User: The binder covers a patch of helices and neighbouring loops on a response regulator from Bacteroidota. It is a nanobody, numbered sequentially rather than by an antibody scheme.

Target: MKKIAVLDDDLVVLEILEVALGNLYEVKLFDHPNKLISYLDNELPDLIVMDYLLHEKNGDLISKQIKENPVTNHIPIIMFSASILKPEIIENSKCDAYIAKPFDLAELENTIAHHLQNHS

Starting nanobody: EVQLVESGGGLVQAGGSLRLSCAASGFSFTIVWATWYRQAPGKEREWVAAIMSSGRTRYADSVKGRFTISRDNSKNTVYLQMNSLKPEDTAVYYCNVFVLDSRGNLDAYWGQGTQVTVSS

Backbone model:
Amino acid sequence: MKKIAVLDDDLVVLEILEVALGNLYEVKLFDHPNKLISYLDNELPDLIVMDYLLHEKNGDLISKQIKENPVTNHIPIIMFSASILKPEIIENSKCDAYIAKPFDLAELENTIAHHLQNHS
Amino acid sequence: EVQLVESGGGLVQAGGSLRLSCAASGFSFTIVWATWYRQAPGKEREWVAAIMSSGRTRYADSVKGRFTISRDNSKNTVYLQMNSLKPEDTAVYYCNVFVLDSRGNLDAYWGQGTQVTVSS
């Protein structure tokens, strides 16, 4: 079973995604970037879903750091945002996909499946 | 501000050894991830070796078995031991560190680089 790490400071979003994805994937939930980074130190998920707006750091910065680390740079990253992001922010994040909130669960599931297939 | 000082570069004959150091100063913080990069004239910057806070390492195929990355957390210093050096290892070597400060903030810093020149 593929492992999906989800980072979002909104606990309601985390719970929704755990329920929606938990039948297909092993879902690991993180409400703070430091917890995700500590997890990556020991385990590598098959894909990461993360929110753009996180506590004191934007998700684009965290996404870029994961992609620049050769231990973690193979992991696909899907970024969420409730805001329309400027194209340069998306490019600088090095994320593999971007989904606007509110999101369609079918769109999310298809995007996850697509990037898991391409990075197997 | 965090300041990174790389040292240990120089001129060495093929087959020789060098040890690079990347010492961090300026603030109380913990290095979470560290990566050595190198850039030869006219070429793209490439990663060489990475070390996680867990001690897990990864090496580029071109340097496996010859280079060893290590860290000394008590000195906030990361090392790159380079053995069996070849002319194609000639480059400016940069360290990049992903750090966690005492308030839980994550950030990344680059050193200014140290020249390694390997003569045949």

What holds them together?

Reply: The structures and binding outcomes here are all computed, and none has been measured. Binder Trp33 lies against target Ile37, Leu40, Ile66 and Asn69 and hydrogen-bonds to Asp41. Binder Thr35, Trp47, Ala50 and Arg58 surround target Pro70, while CDR3 reaches target Pro33, Asn34, Ile37, Ile62 and Gln65. The start is the running best until a variant outscores it.

User: The first step changes threonine 35 to glutamine and serine 54 to asparagine. What happens?

Reply: The pair is predicted to weaken binding. Thr35 in CDR1 rests on target Pro70, and Ser54 in CDR2 hydrogen-bonds to the backbone of target Asp41. Larger side chains may fit poorly, but the variant has no reliable pose to show which matters.

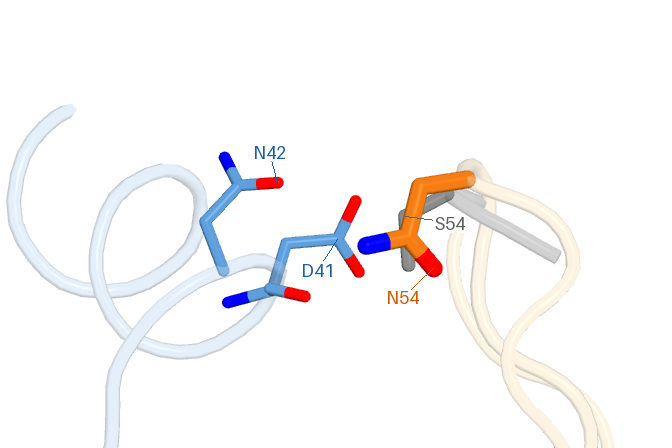
Serine 54 to asparagine, overlaid on the earlier pose, with the old side chain gray, the new one orange and target Asp41 and Asn42 blue. Throughout, dashed lines are the polar contacts of just the one model drawn; the text follows the consensus of the predictions, so the two can differ.

User: And alanine 50 to tryptophan?

Reply: It scores below the running best, with no dependable placement. Ala50 in CDR2 sits directly against target Pro70, probably leaving too little room for an indole ring.

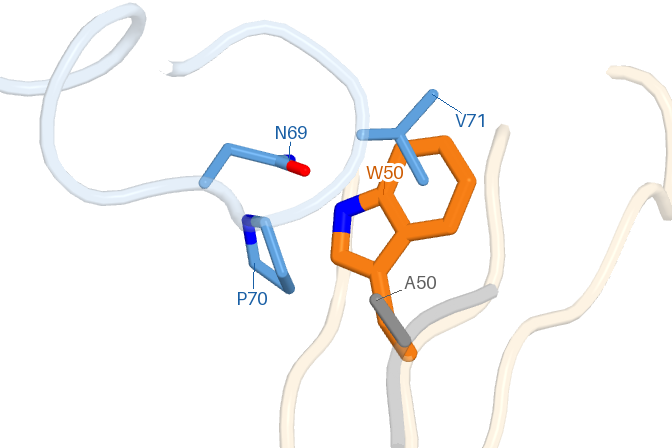
Alanine 50 to tryptophan near target Asn69, Pro70 and Val71.

User: What about alanine 34 to proline, arginine 58 to lysine and aspartate 107 to glycine?

Reply: This is a predicted loss, and the pose is uncertain. Only Arg58 has steady contacts beforehand, touching target Pro70 and Val71 and hydrogen-bonding to the Pro70 backbone. Proline or glycine could also disturb the binder's own shape, so lysine cannot be singled out.

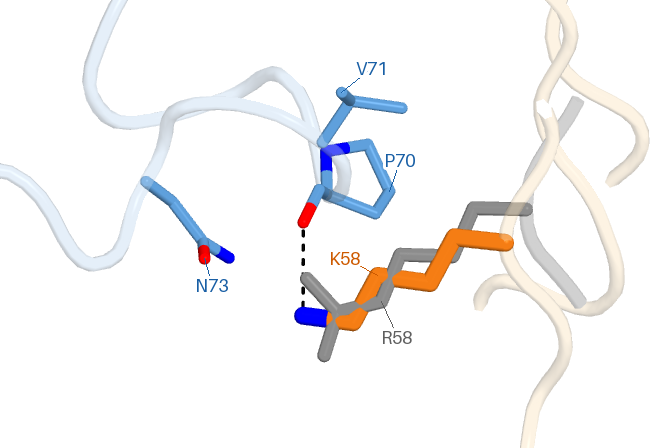
Arginine 58 to lysine beside target Pro70 and Val71.

User: Tryptophan 33 to leucine, glycine 104 to lysine and aspartate 107 to tyrosine?

Reply: The modelled interface deteriorates. The edits remove the broad Trp33 ring and alter Gly104, whose backbone hydrogen-bonds to target Asn34; Asp107 has no steady partner. Without a trustworthy pose, their effects stay entangled.

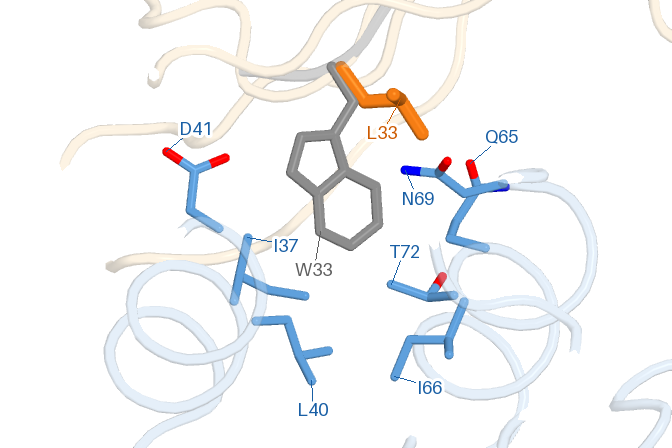
Tryptophan 33 to leucine, overlaid on the earlier pose, near target Ile37, Leu40, Asp41 and Ile66.

User: How does tryptophan 33 to valine fare alone?

Reply: It is predicted to destabilize the complex, and no clear pose emerges. Valine is hydrophobic, but probably too short to span target Ile37, Leu40 and Ile66, and its side chain cannot hydrogen-bond to Asp41.

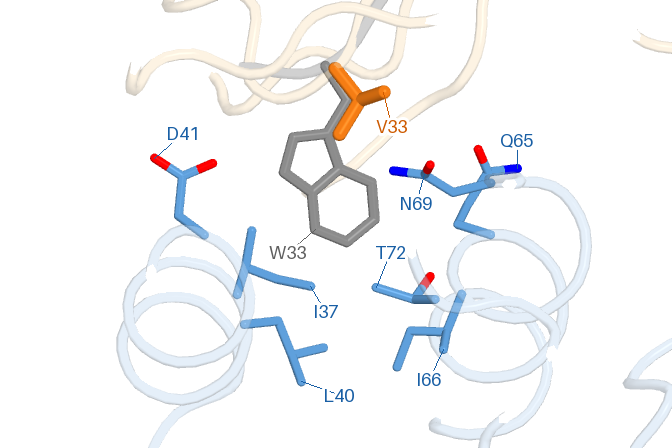
Valine replacing tryptophan 33, overlaid on the earlier pose, facing target Ile37, Leu40, Asp41 and Ile66.

User: Phenylalanine 98 to tryptophan with leucine 100 to glycine?

Reply: Together they score below the running best. In CDR3, Phe98 lies on target Ile37 and Gln65, while Leu100 only grazes target Asn34. A bulkier ring or a floppier loop could be responsible, but the placement is too doubtful to tell.

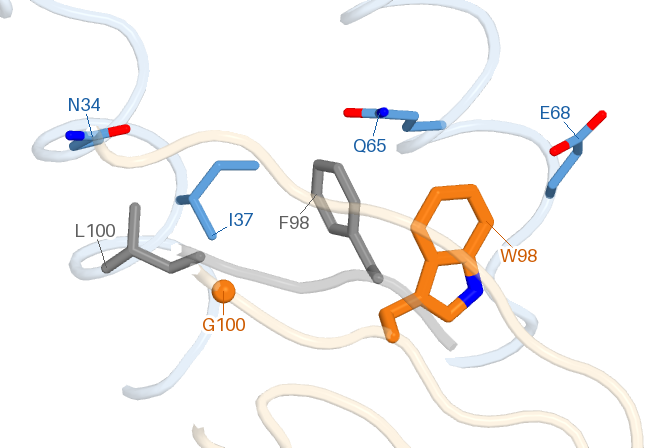
Phenylalanine 98 to tryptophan and leucine 100 to glycine near target Asn34, Ile37 and Gln65.

User: What does serine 54 to threonine do?

Reply: It is predicted to weaken binding, leaving the pose unresolved. Threonine keeps a hydroxyl that could bond to the backbone of target Asp41, so the contacts offer no clear explanation. Branching close to the binder's backbone may be awkward here.

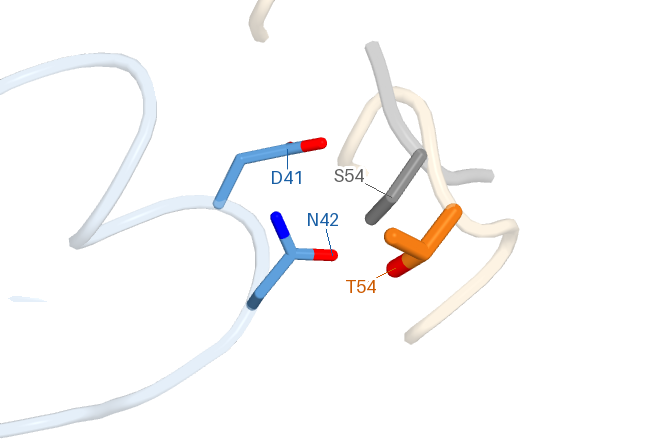
Serine 54 to threonine beside target Asp41 and Asn42.

User: Valine 32 to histidine, methionine 52 to tyrosine and alanine 108 to lysine?

Reply: The result is a predicted loss. Val32 brushes target Ile37, Met52 meets target Asp41 and Val71, and Ala108 touches target Gln65. Each replacement is bulkier, so crowding is plausible, though there is no firm pose to confirm it.

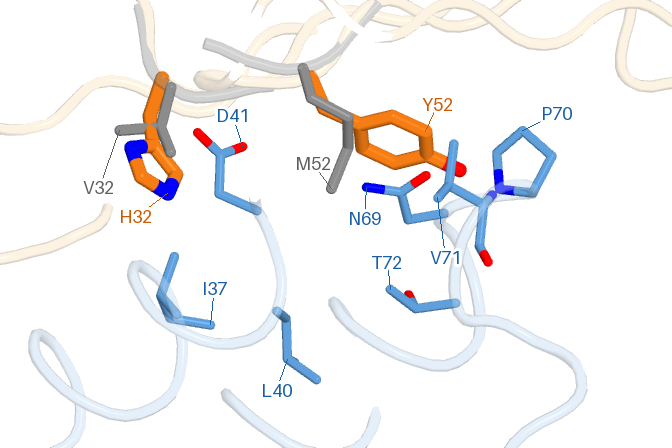
Methionine 52 to tyrosine and valine 32 to histidine, overlaid on the earlier pose, near target Ile37, Asp41 and Val71.

User: Phenylalanine 98 to glycine and glycine 104 to aspartate?

Reply: The modelled interface deteriorates, and the binder finds no settled position. One edit removes the ring covering target Ile37 and Gln65; the other adds charge where the binder's backbone meets target Asn34. Either could be costly.

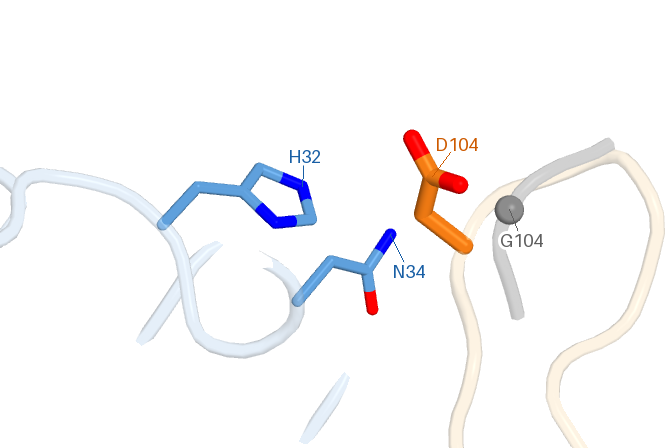
Glycine 104 to aspartate, overlaid on the earlier pose, near target His32 and Asn34.

User: Serine 54 to threonine, phenylalanine 98 to tyrosine and glycine 104 to tyrosine?

Reply: This combination scores below the running best, without a credible pose. Thr54 is already unfavorable alone, so little can be learned about tyrosines near target Ile37, Gln65 and Asn34.

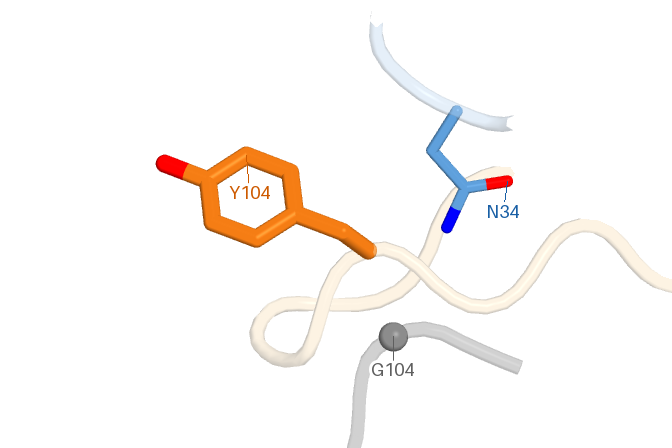
Glycine 104 to tyrosine beside target Asn34.

User: And threonine 35 to glycine?

Reply: That is predicted to destabilize the complex. The new arrangement is uncertain, but deleting the side chain presumably leaves a gap against target Pro70. With glutamine also in a losing variant, a compact side chain seems to suit this position.

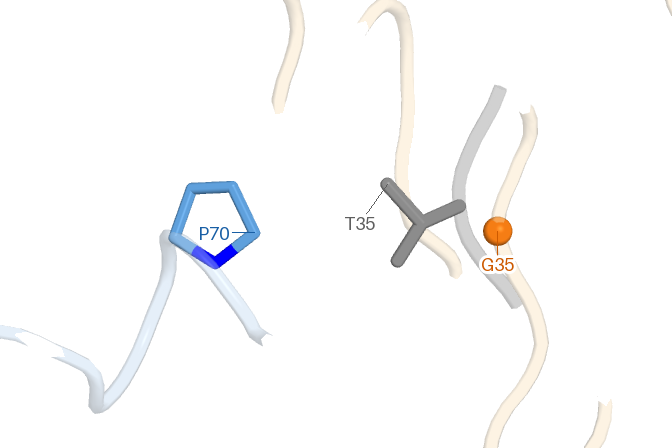
Threonine 35 to glycine next to target Pro70.

User: Tryptophan 33 to phenylalanine with phenylalanine 98 to threonine?

Reply: They bring a predicted loss and an unreliable pose. Both original rings touch target Ile37, and both positions shrink. Phenylalanine also lacks the ring NH that tryptophan offers target Asp41, though neither edit is isolated here.

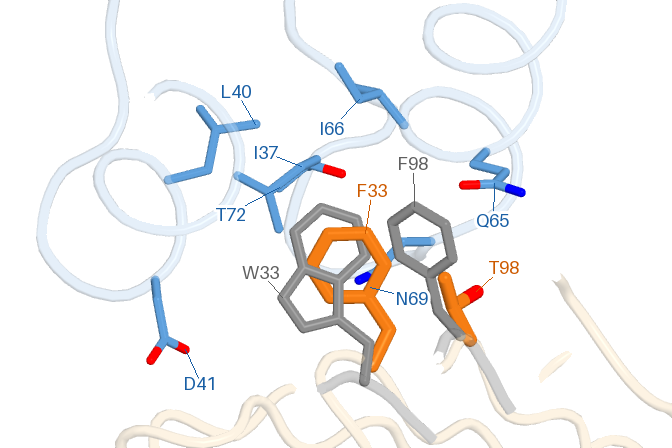
Tryptophan 33 to phenylalanine and phenylalanine 98 to threonine near target Ile37, Asp41 and Gln65.

User: What about arginine 58 to valine?

Reply: It is predicted to strengthen binding and becomes the running best. Valine keeps the contact with target Val71 but gives up Pro70, including the hydrogen bond. Binder Ser54 and Arg56 also lose their bonds to the backbones of target Asp41 and Asn42. Valine suits a nonpolar neighbour, but these contacts do not explain the gain.

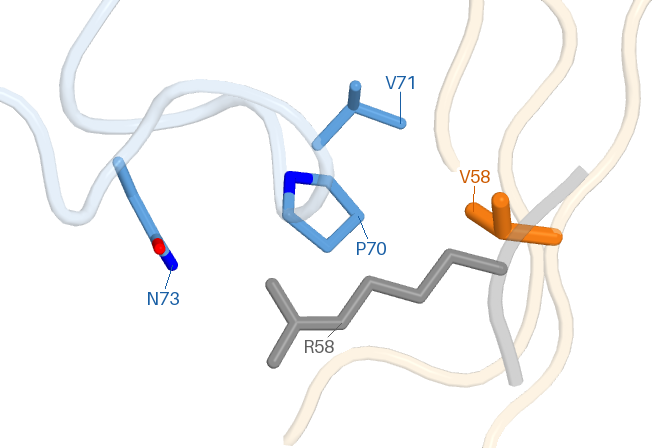
Arginine 58 to valine beside target Pro70 and Val71.

User: Arginine 103 to aspartate and leucine 106 to tyrosine?

Reply: The modelled interface improves, and both edits carry forward. Position 103 has no steady contact either way. Leu106 touches target Pro33 and Ile62; tyrosine keeps those, adds Ile37 and Asn34, and hydrogen-bonds to Asn34. Binder Gly104 loses its bond to Asn34, and binder Asp107 loses a salt bridge it has by now with target Lys57. The wider packing may compensate, but this step cannot separate the edits.

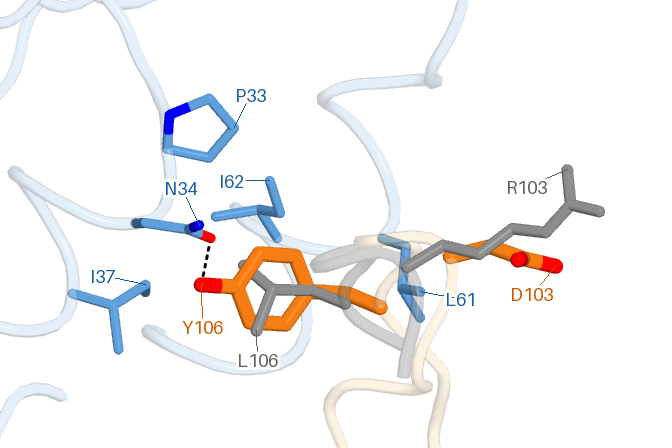
Leucine 106 to tyrosine and arginine 103 to aspartate, with target Pro33, Asn34, Ile37 and Ile62.

User: Phenylalanine 98 to proline?

Reply: It scores far below the running best, with no convincing pose. Proline removes the aromatic cover over target Ile37 and Gln65 and probably distorts the strand entering CDR3.

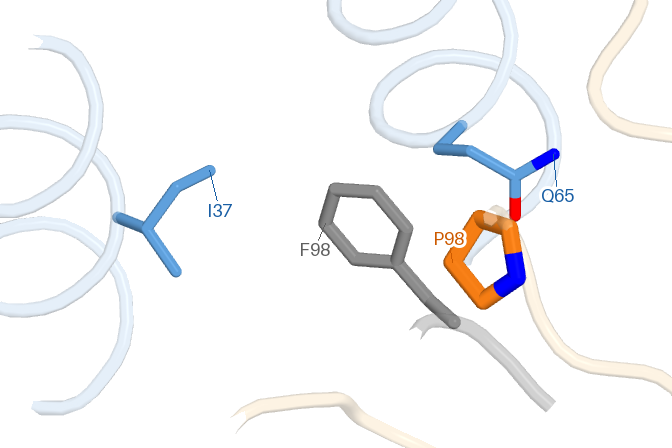
Phenylalanine 98 to proline, overlaid on the earlier pose, near target Ile37 and Gln65.

User: Valine 32 to serine, serine 53 to histidine and phenylalanine 98 to leucine?

Reply: These are predicted to weaken binding. Ser32 still skims target Ile37, His53 bonds to target Asp41 through its backbone instead of a side chain, and Leu98 retains target Ile37 and Gln65. The Asp107 salt bridge returns, but binder Tyr106 loses its hydrogen bond, and binder Trp33 and Met52 lose contact with target Gln65 and Asn69 respectively. The cost may lie in those indirect shifts.

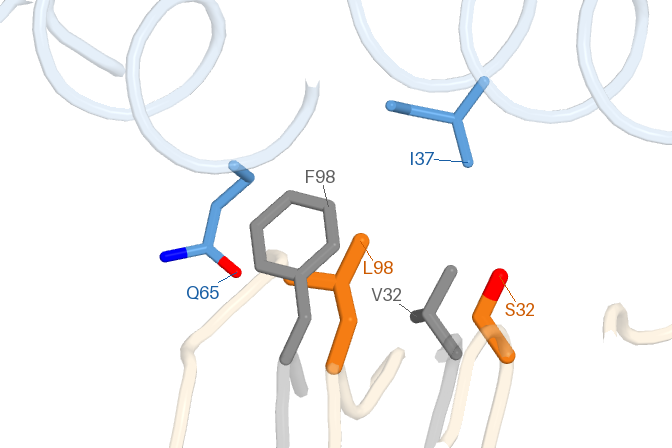
Phenylalanine 98 to leucine and valine 32 to serine near target Ile37 and Gln65.

User: Serine 53 to glycine, serine 54 to glutamine and valine 58 to lysine?

Reply: This is a predicted gain, giving a new running best. Gly53 bonds to target Asp41 through its backbone, and Gln54 rests on Asp41 as serine did. Lys58 keeps target Val71 and recovers both packing and a backbone hydrogen bond at Pro70. Binder Arg56 regains its bond to target Asn42, although Trp33 and Met52 again lose Gln65 and Asn69. Lysine's nonpolar stem and polar tip plausibly suit this loop, but the credit is shared.

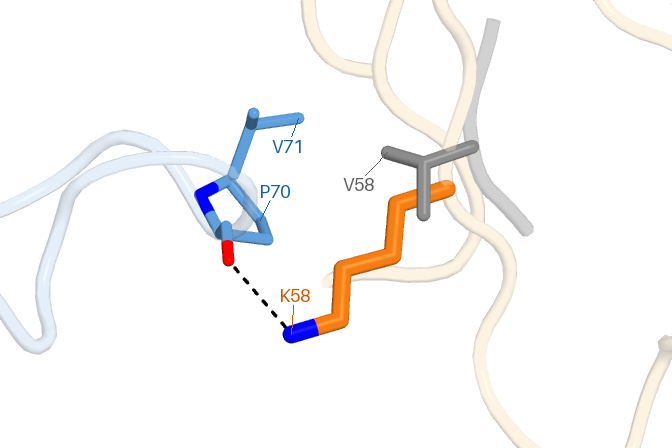
Valine 58 to lysine beside target Pro70 and Val71.

User: Glutamine 54 to asparagine, arginine 56 to phenylalanine and asparagine 105 to arginine?

Reply: The modelled interface deteriorates. Asn54 adds a hydrogen bond to the backbone of target Asp41, as does binder Tyr37 to that of target Glu68. Phe56 trades the bond to target Asn42 for packing on Val71, and position 105 loses its faint contact with target Lys57. No single cause stands out, and added hydrogen bonds evidently do not guarantee a predicted gain.

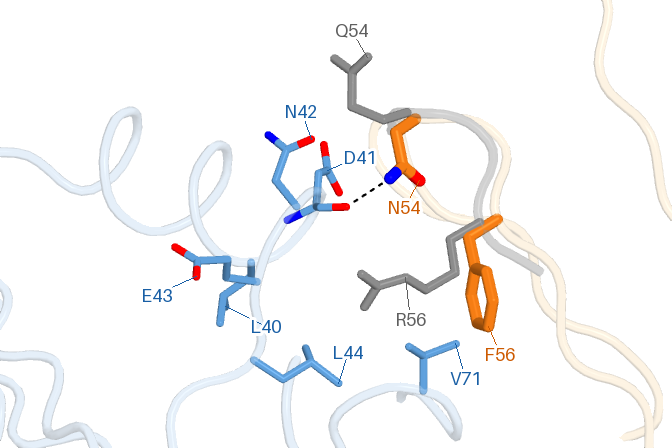
Arginine 56 to phenylalanine and glutamine 54 to asparagine near target Asp41, Asn42 and Val71.

User: And tyrosine 106 to leucine?

Reply: The reversal scores below the running best. Leucine keeps target Pro33 and Ile62 but loses Ile37 and the hydrogen bond to Asn34. Binder Gly104 regains Asn34 and Ala108 touches target Gln65, apparently without making up the difference. This isolates tyrosine's benefit, probably from its broad ring and hydroxyl.

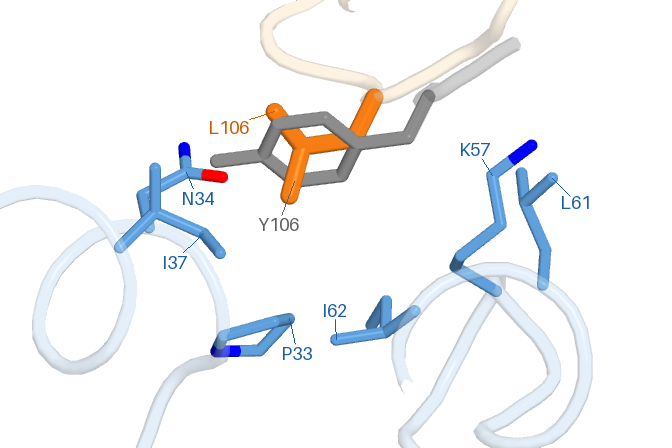
Tyrosine 106 to leucine among target Pro33, Asn34, Ile37 and Ile62.

User: Which design is best overall?

Reply: The one carrying Gly53, Gln54, Lys58, Asp103 and Tyr106. It scores far above the start, and its predicted interface is moderately confident.

Final nanobody: EVQLVESGGGLVQAGGSLRLSCAASGFSFTIVWATWYRQAPGKEREWVAAIMGQGRTKYADSVKGRFTISRDNSKNTVYLQMNSLKPEDTAVYYCNVFVLDSDGNYDAYWGQGTQVTVSS

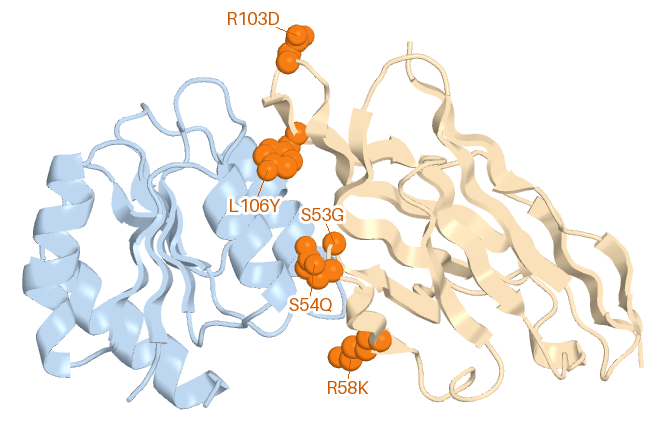
The final complex, with the target pale blue, the binder pale orange and side chains that differ from the start as orange spheres.

User: What does this target want from a binder?

Reply: The predictions favor aromatic side chains around target Ile37: binder Trp33, which also hydrogen-bonds to target Asp41; Phe98, which also covers target Gln65; and Tyr106, which spans target Pro33 and Ile62 and bonds to Asn34.

At target Pro70, they favor compact residues at binder positions 35 and 50, alongside Trp47. Binder Met52 and Lys58 cover target Val71, though position 58 also accepts valine. Binder Gly53, Gln54 and Arg56 meet target Asp41 and Asn42, but their separate contributions are unknown.

The clearest things the predictions disfavor are shrinking binder position 33 or 106, proline at 98, glycine at 35, a bulky ring at 50 and threonine at 54.